Q: The target is a bacterial YdhG-like domain-containing protein: MKSREDYGDSAEQWFAALEEPLASLAAELRTLIQKAAPTASECIKWGVPVYEQSGPICSLRTAKNYIALQFHLSGTQLDDPDGLLEGSGKNMRHVKIHVSKEVKKRQFTGWIKQAAKANQQQD

The starting design is a 92-residue minibinder: MSFTEKNVEKAKELLKKAEKSNPEEAKKLLEEIYEVVSEVPEDPVFPMTQILMKSARKILEEILEVVPKLSPEQMSNLNEYFNFLKEIFRLV

A model of the two together, with the target as the first chain:
Amino acid sequence: MKSREDYGDSAEQWFAALEEPLASLAAELRTLIQKAAPTASECIKWGVPVYEQSGPICSLRTAKNYIALQFHLSGTQLDDPDGLLEGSGKNMRHVKIHVSKEVKKRQFTGWIKQAAKANQQQD
Amino acid sequence: MSFTEKNVEKAKELLKKAEKSNPEEAKKLLEEIYEVVSEVPEDPVFPMTQILMKSARKILEEILEVVPKLSPEQMSNLNEYFNFLKEIFRLV
């Protein structure tokens, strides 16, 4: 069988392939996610880095001039008083981050922890 | 129900049937799933749907190369692929 290039155990090549200015921004977001959810695994699913703890917490997607921080199964449950989250799917929401100034560390950390907690509440 | 939601629900139904089918029947069902997934339109505002559908199409292409070579007893060799498809369809 051919290997699936859009799935993998390591995200290192995905991050290494990025060009500036998105490479530094992605590294900043990677660090934020790892600090917020230190027991989450990092892997490649669907061609992007996915962070999992009892299911997907979040993922990163690149676009031409931004990175999307994406929340999968709990996106509609996150506290979003500033209306930063976008999306019309059943559960999935995302925030677009164009520059380091837009990385709202406290708010994003809160979302990541809320998503991880929601996954743990599944029996 | 949106066009995307209808197509994903159809794909889920067909996948359940394919899991319980012999290789010949499964091939036909998987080809239909491929078509249904391929009809999901691109959404430039919410591109995660297309990322997931592209991943599903790649998985289906791999299965379709293998399934003609399987005996009925070997259908369980596809279980991991079926699980990846189920995960994708649950996220959409």
């Amino acid at each position: 069988m051919k290997s699936r290039e859009d799935y993998g155990d390591s995200a290192e090549q995905w991050f290494a392939a990025l060009e500036e200015p998105l490479a530094s921004l992605a590294a900043e977001l990677r660090t934020l996610i790892q600090k917020a959810a230190p027991t989450a695994s990092e892997c490649i699913k669907w061609g992007v880095p996915v962070y999992e703890q009892s299911g997907p917490i979040c993922s990163l997607r690149t676009a031409k001039n931004y990175i999307a921080l994406q929340f999968h199964l709990s996106g509609t449950q996150l506290d979003d008083p500033d209306g930063l989250l976008e999306g019309s799917g059943k559960n999935m929401r995302h925030v677009k981050i164009h520059v380091s100034k837009e990385v709202k560390k406290r708010q994003f950390t809160g979302w990541i922890k809320q998503a991880a907690k929601a996954n743990q509440q599944q029996d | 129900m949106s066009f995307t939601e209808k197509n994903v629900e159809k794909a889920k139904e067909l996948l359940k049937k394919a899991e319980k089918s012999n290789p010949e029947e499964a091939k036909k069902l998987l080809e239909e799933i491929y078509e249904v997934v391929s009809e999901v339109p691109e959404d430039p505002v919410f591109p995660m749907t297309q990322i997931l559908m592209k991943s599903a199409r790649k998985i289906l292409e791999e299965i379709l190369e293998v399934v003609p070579k399987l005996s009925p007893e070997q259908m369980s060799n596809l279980n991991e692929y079926f699980n990846f498809l189920k995960e994708i369809f649950r996220l959409v």

How does it sit on the target?

A: It has no reliably predicted placement. All structures and binding effects discussed here are computed, not measured.

Q: How does the binder mutation L52K affect the favourability of binding?

A: It is predicted to go down. This position in helix 3 trades a hydrophobic side chain for a charged one, but neither design docks convincingly, so contacts cannot explain the loss.

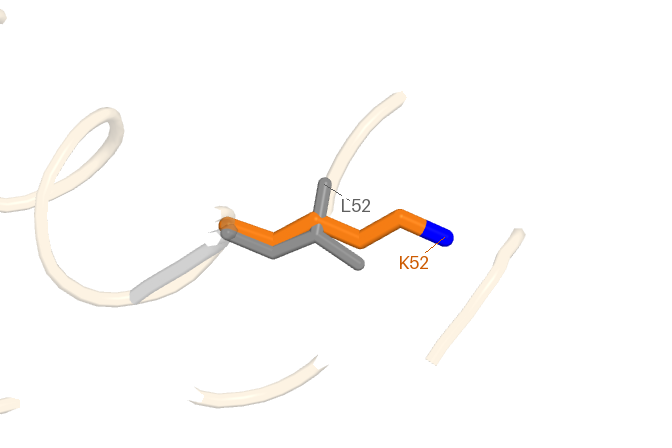
L52K with the old binder laid onto the new pose, the old side chain gray and the new orange; target residues, blue in close-ups, are too distant to appear. Throughout, dashed lines are the polar contacts of just the one model drawn; the text follows the consensus of the predictions, so the two can differ.

Q: What is the expected outcome of E65D?

A: Binding is likely comparable, so the start remains the current lead. The mutation shortens an acidic side chain in helix 3, and the placement stays uncertain.

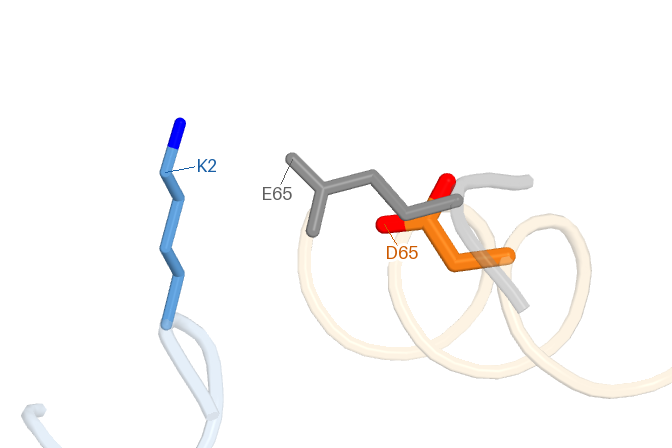
E65D beside target K2.

Q: Would F46M be expected to raise or lower binding?

A: Raise it, most likely, and this variant becomes the current lead. The binder now takes a well-defined pose, with its loop residue M46 against target G87 and M92. A flexible methionine may settle onto that surface more easily than a rigid ring.

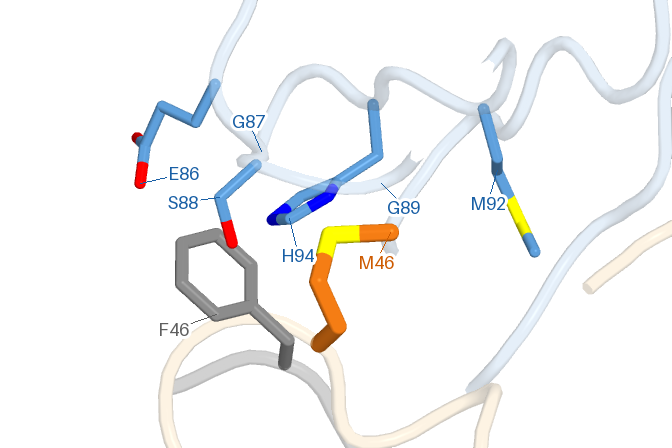
F46M with target G87, S88, M92 and H94.

Q: Is M48W worth pursuing?

A: No, it is predicted to bind worse. Binder M48, in helix 3, nestles among target W46, Q70 and M92. With tryptophan the pose becomes uncertain, perhaps because the double ring is too bulky for that space.

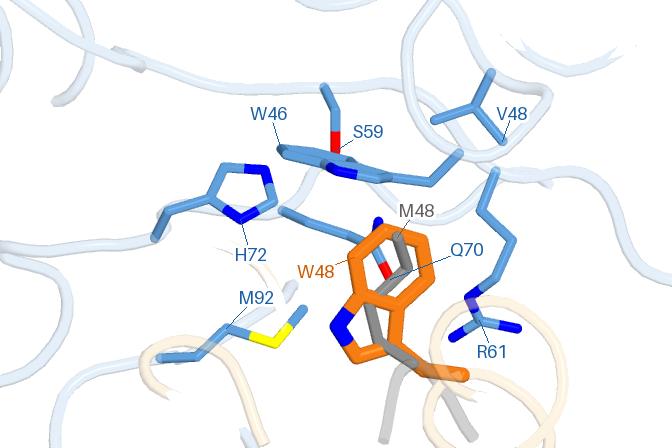
M48W among target W46, Q70, H72 and M92.

Q: Does V45K retain, exceed or fall short of the current lead's binding?

A: It falls far short in the predictions. The binder's loop residue V45 rests on target G87, and the lysine variant has no dependable placement. Glycine exposes the backbone, which may suit a compact nonpolar neighbour better than a long charged one.

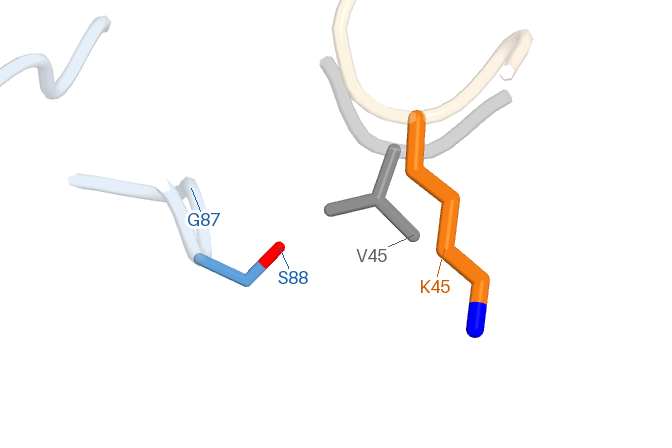
V45K laid onto the earlier pose, near target G87 and S88.

Q: What does L91R do to affinity?

A: It lowers predicted affinity sharply. Binder L91, in helix 4, lies against target W46, H72 and L73, whereas arginine leaves no clear pose. Burying a large charged group in this mostly nonpolar patch is probably costly.

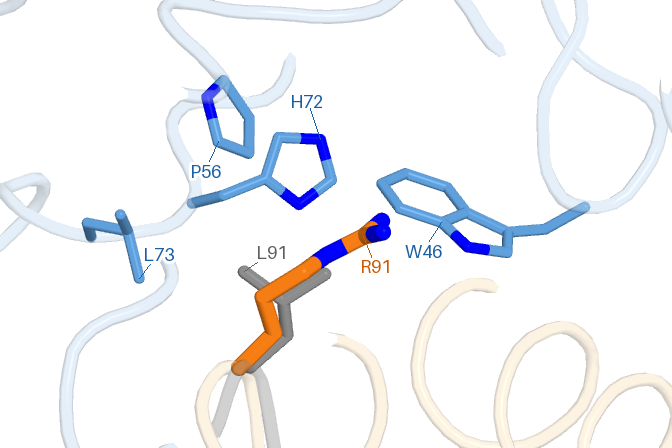
L91R laid onto the earlier pose, with target W46, P56, H72 and L73.

Q: Does binding become more or less favourable with I88M?

A: Less favourable, as modelled. Either side chain reaches target W46 from helix 4, but binder V45 loses its contact with target G87, and binder F84 loses target R4. Branched isoleucine may hold the binder at an angle that supports those other contacts.

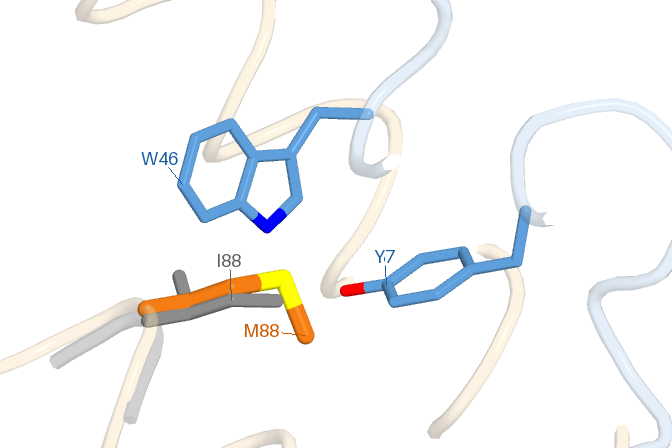
I88M beside target Y7 and W46.

Q: What should be expected of L52V relative to the current lead?

A: Binding is likely much impaired. In the current lead, binder L52 presses against target W46; with valine, the docking is unresolved. Valine may be too short to reach the ring, and it favours helices less. Together with L52K, this suggests that both shape and nonpolar character matter here.

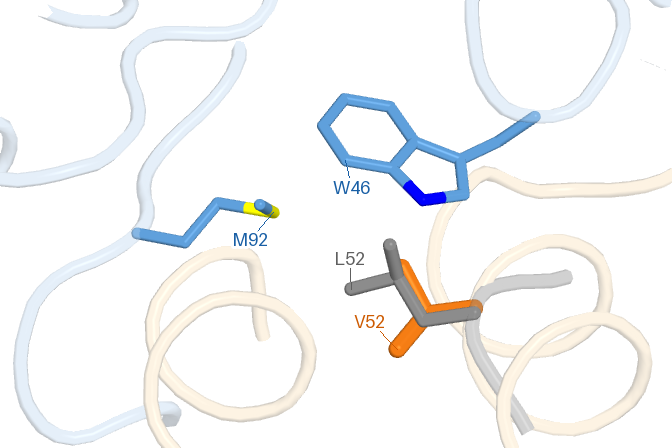
L52V with target W46 and M92.

Q: Is E62R predicted to raise or lower binding?

A: It is expected to lower it greatly. Binder E62, in helix 3, forms a salt bridge with target R4. Reversing the charge leaves no trustworthy pose, plausibly because the arginines repel each other.

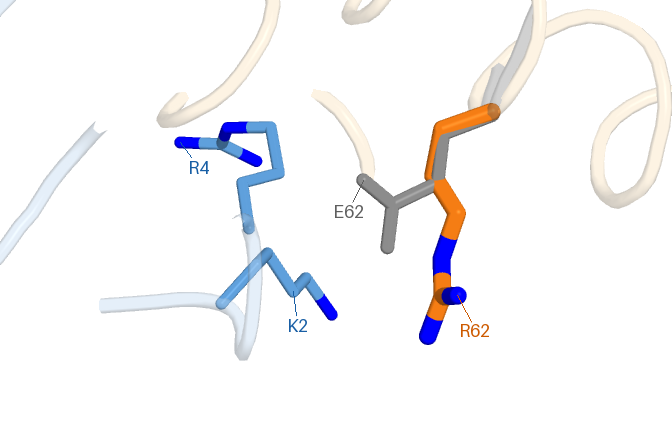
E62R laid onto the earlier pose, near target K2 and R4.

Q: Is E62Q worth pursuing?

A: Not for binding, which is predicted to stay about the same. Glutamine gives up the salt bridge and only grazes target S3 and R4. The bridge therefore seems dispensable, and arginine's penalty probably comes from the charge or bulk it adds.

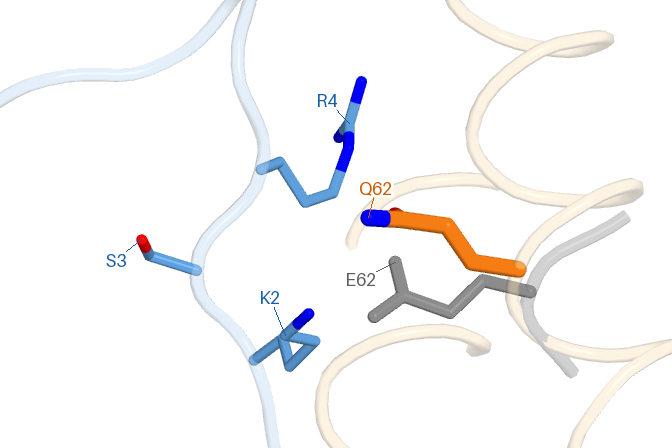
E62Q with target K2, S3 and R4.

Q: Does M46I match, exceed or fall short of the current lead?

A: Its predicted binding falls short. Methionine's fit against target G87 and M92 gives way to an uncertain placement. Isoleucine and phenylalanine are both hydrophobic, so methionine's advantage may lie in its slender, unbranched shape.

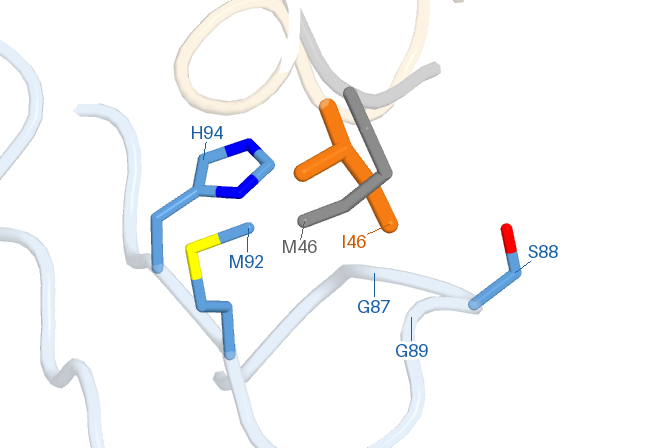
M46I near target G87, S88, M92 and H94.

Q: Tell me what M48E does to affinity.

A: It lowers the computed affinity, and the binder has no settled pose. Glutamate would probably have to shed water to take methionine's place among target W46, Q70 and M92. This site appears to resist charge as well as bulk.

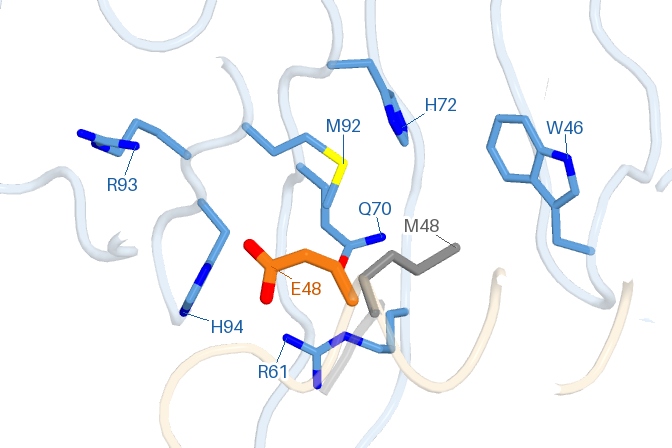
M48E with target W46, R61, Q70 and M92.

Q: How is the favourability of binding affected by F84M?

A: It is predicted to go up, making F46M+F84M the current lead. In helix 4, phenylalanine touches target M1, R4 and Y7, while methionine keeps only Y7. Meanwhile binder I59 shifts from target R4 to Y7, and binder E87 gains contact with target W46. The more pliable side chain may let the surrounding helices seat better.

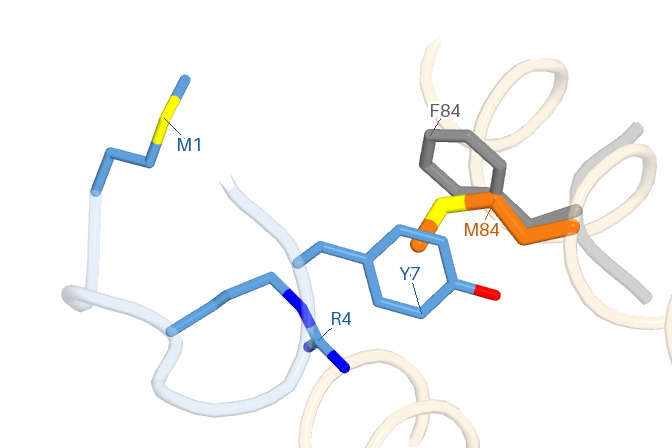
F84M beside target M1, R4 and Y7.

Q: What is the expected outcome of M46P?

A: Binding is likely far weaker. Methionine leans on target G87 and M92, while the proline variant cannot be placed reliably. Proline has less reach and restricts the backbone, so it may also distort the binder's loop.

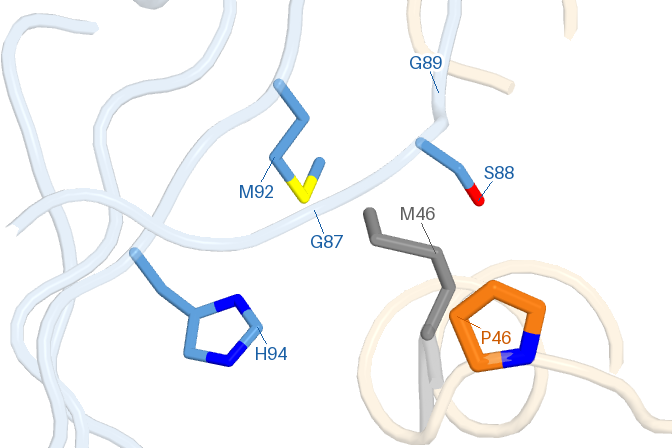
M46P laid onto the earlier pose, with target G87, S88, M92 and H94.

Q: Would E65K be expected to raise or lower binding?

A: Neither; it would likely leave binding about unchanged. Neither glutamate nor lysine keeps a consistent contact with the target here, which may be why this charge reversal is tolerated.

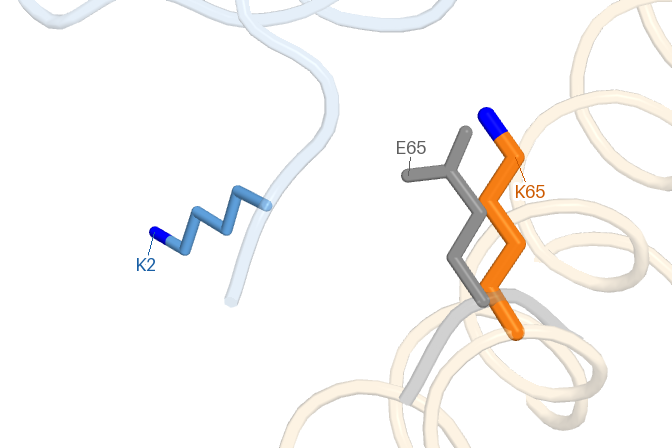
E65K near target K2.

Q: Is L91V worth pursuing?

A: Yes, it is predicted to bind far better, and F46M+F84M+L91V becomes the current lead. Valine meets target W46, H72 and L73 just as leucine does, so the contacts alone do not explain the gain. A smaller nonpolar group may fit a tight site with less strain, which would also agree with arginine's poor showing.

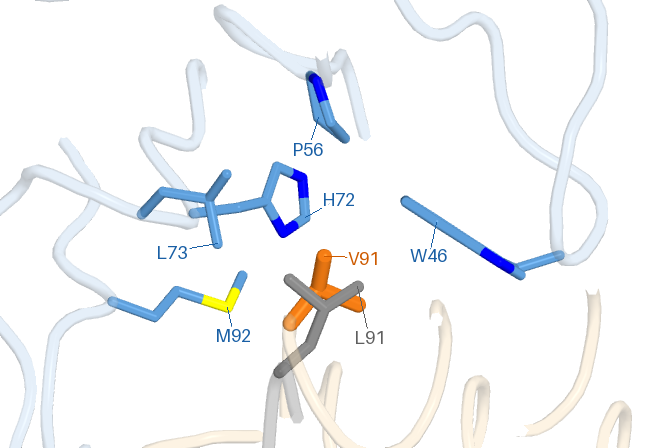
L91V among target W46, P56, H72 and L73.

Q: Does M84E retain, exceed or fall short of that binding?

A: It is expected to retain it, and the current lead keeps methionine. In that design, binder M84 touches target M1, R4 and Y7. Glutamate instead forms a salt bridge with R4, and binder I59 and E62 gain packing against that same arginine. Charge pairing may make up for the lost nonpolar contact.

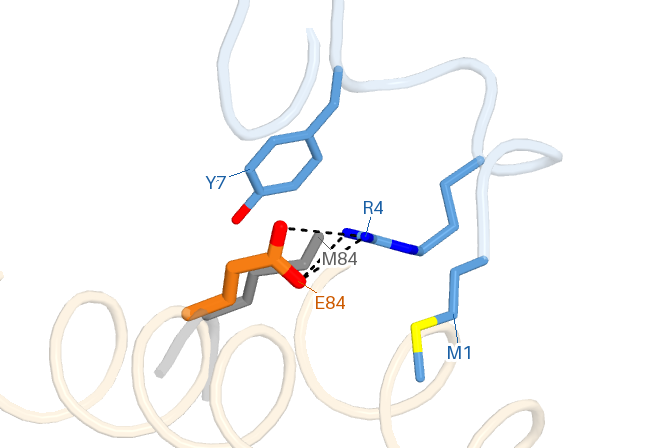
M84E with target M1, R4 and Y7.

Q: What does I88H do to affinity?

A: It lowers modelled affinity by a wide margin. Isoleucine sits against target W46, but histidine yields no convincing pose. A polar ring is probably a poor substitute where even methionine falls short of the branched hydrocarbon.

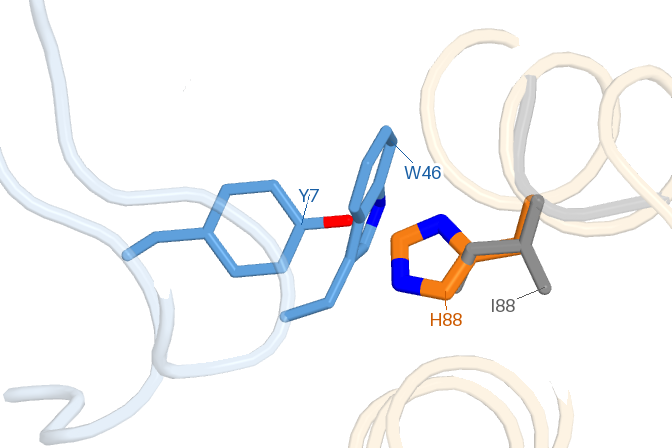
I88H laid onto the earlier pose, beside target Y7 and W46.

Q: How does Y81W affect the favourability of binding?

A: It is essentially unaffected in the predictions, so tyrosine stays. Binder Y81, in helix 4, touches target M1, whereas tryptophan finds no lasting partner. Binder M46 also loses touch with target S88, suggesting that both contacts contribute little.

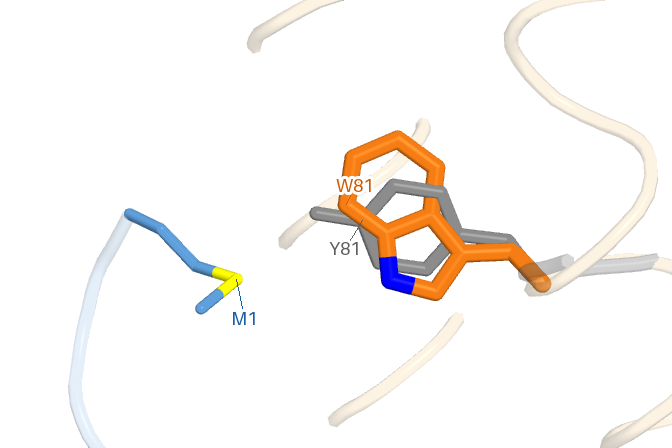
Y81W near target M1.

Q: Which design ranks best overall?

A: F46M+F84M+L91V, which has a confidently modelled interface and far better predicted binding than the start. Its sequence is: MSFTEKNVEKAKELLKKAEKSNPEEAKKLLEEIYEVVSEVPEDPVMPMTQILMKSARKILEEILEVVPKLSPEQMSNLNEYFNMLKEIFRVV

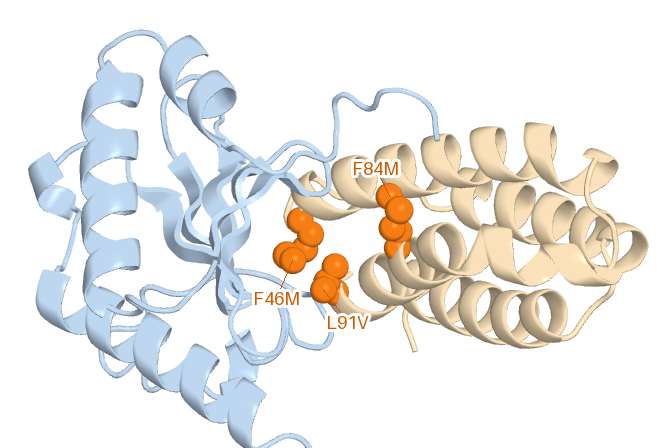
The whole final complex, with the target pale blue, the binder pale orange and the side chains of F46M+F84M+L91V as orange spheres.

Q: What does this target want from a binder?

A: The predictions favour closely fitted nonpolar side chains around target W46. On the binder, that means methionine at 48, leucine at 52, isoleucine at 88 and a compact valine at 91, which also meets target H72 and L73. In the binder's loop, they favour valine at 45 against target G87 and flexible methionine at 46 against target G87, S88 and M92.

There is more latitude near the target's N-terminus. At binder position 84, methionine outranks phenylalanine, and glutamate does about as well as methionine. Position 62 accepts glutamate or glutamine, and 81 accepts tyrosine or tryptophan. Position 65 tolerates either charge in earlier designs, although E65 pairs with target K2 in the final model. That model also has hydrogen bonds from binder S55 to target D6 and binder R90 to target Q122, and a salt bridge from binder E87 to target K45, but no variant tests their worth.

The predictions argue against positive charge at binder positions 45, 52, 62 and 91, glutamate or tryptophan at 48, and histidine at 88. They also disfavour nonpolar residues whose shape seems to fit less well: phenylalanine, isoleucine or proline at 46, valine at 52 and methionine at 88.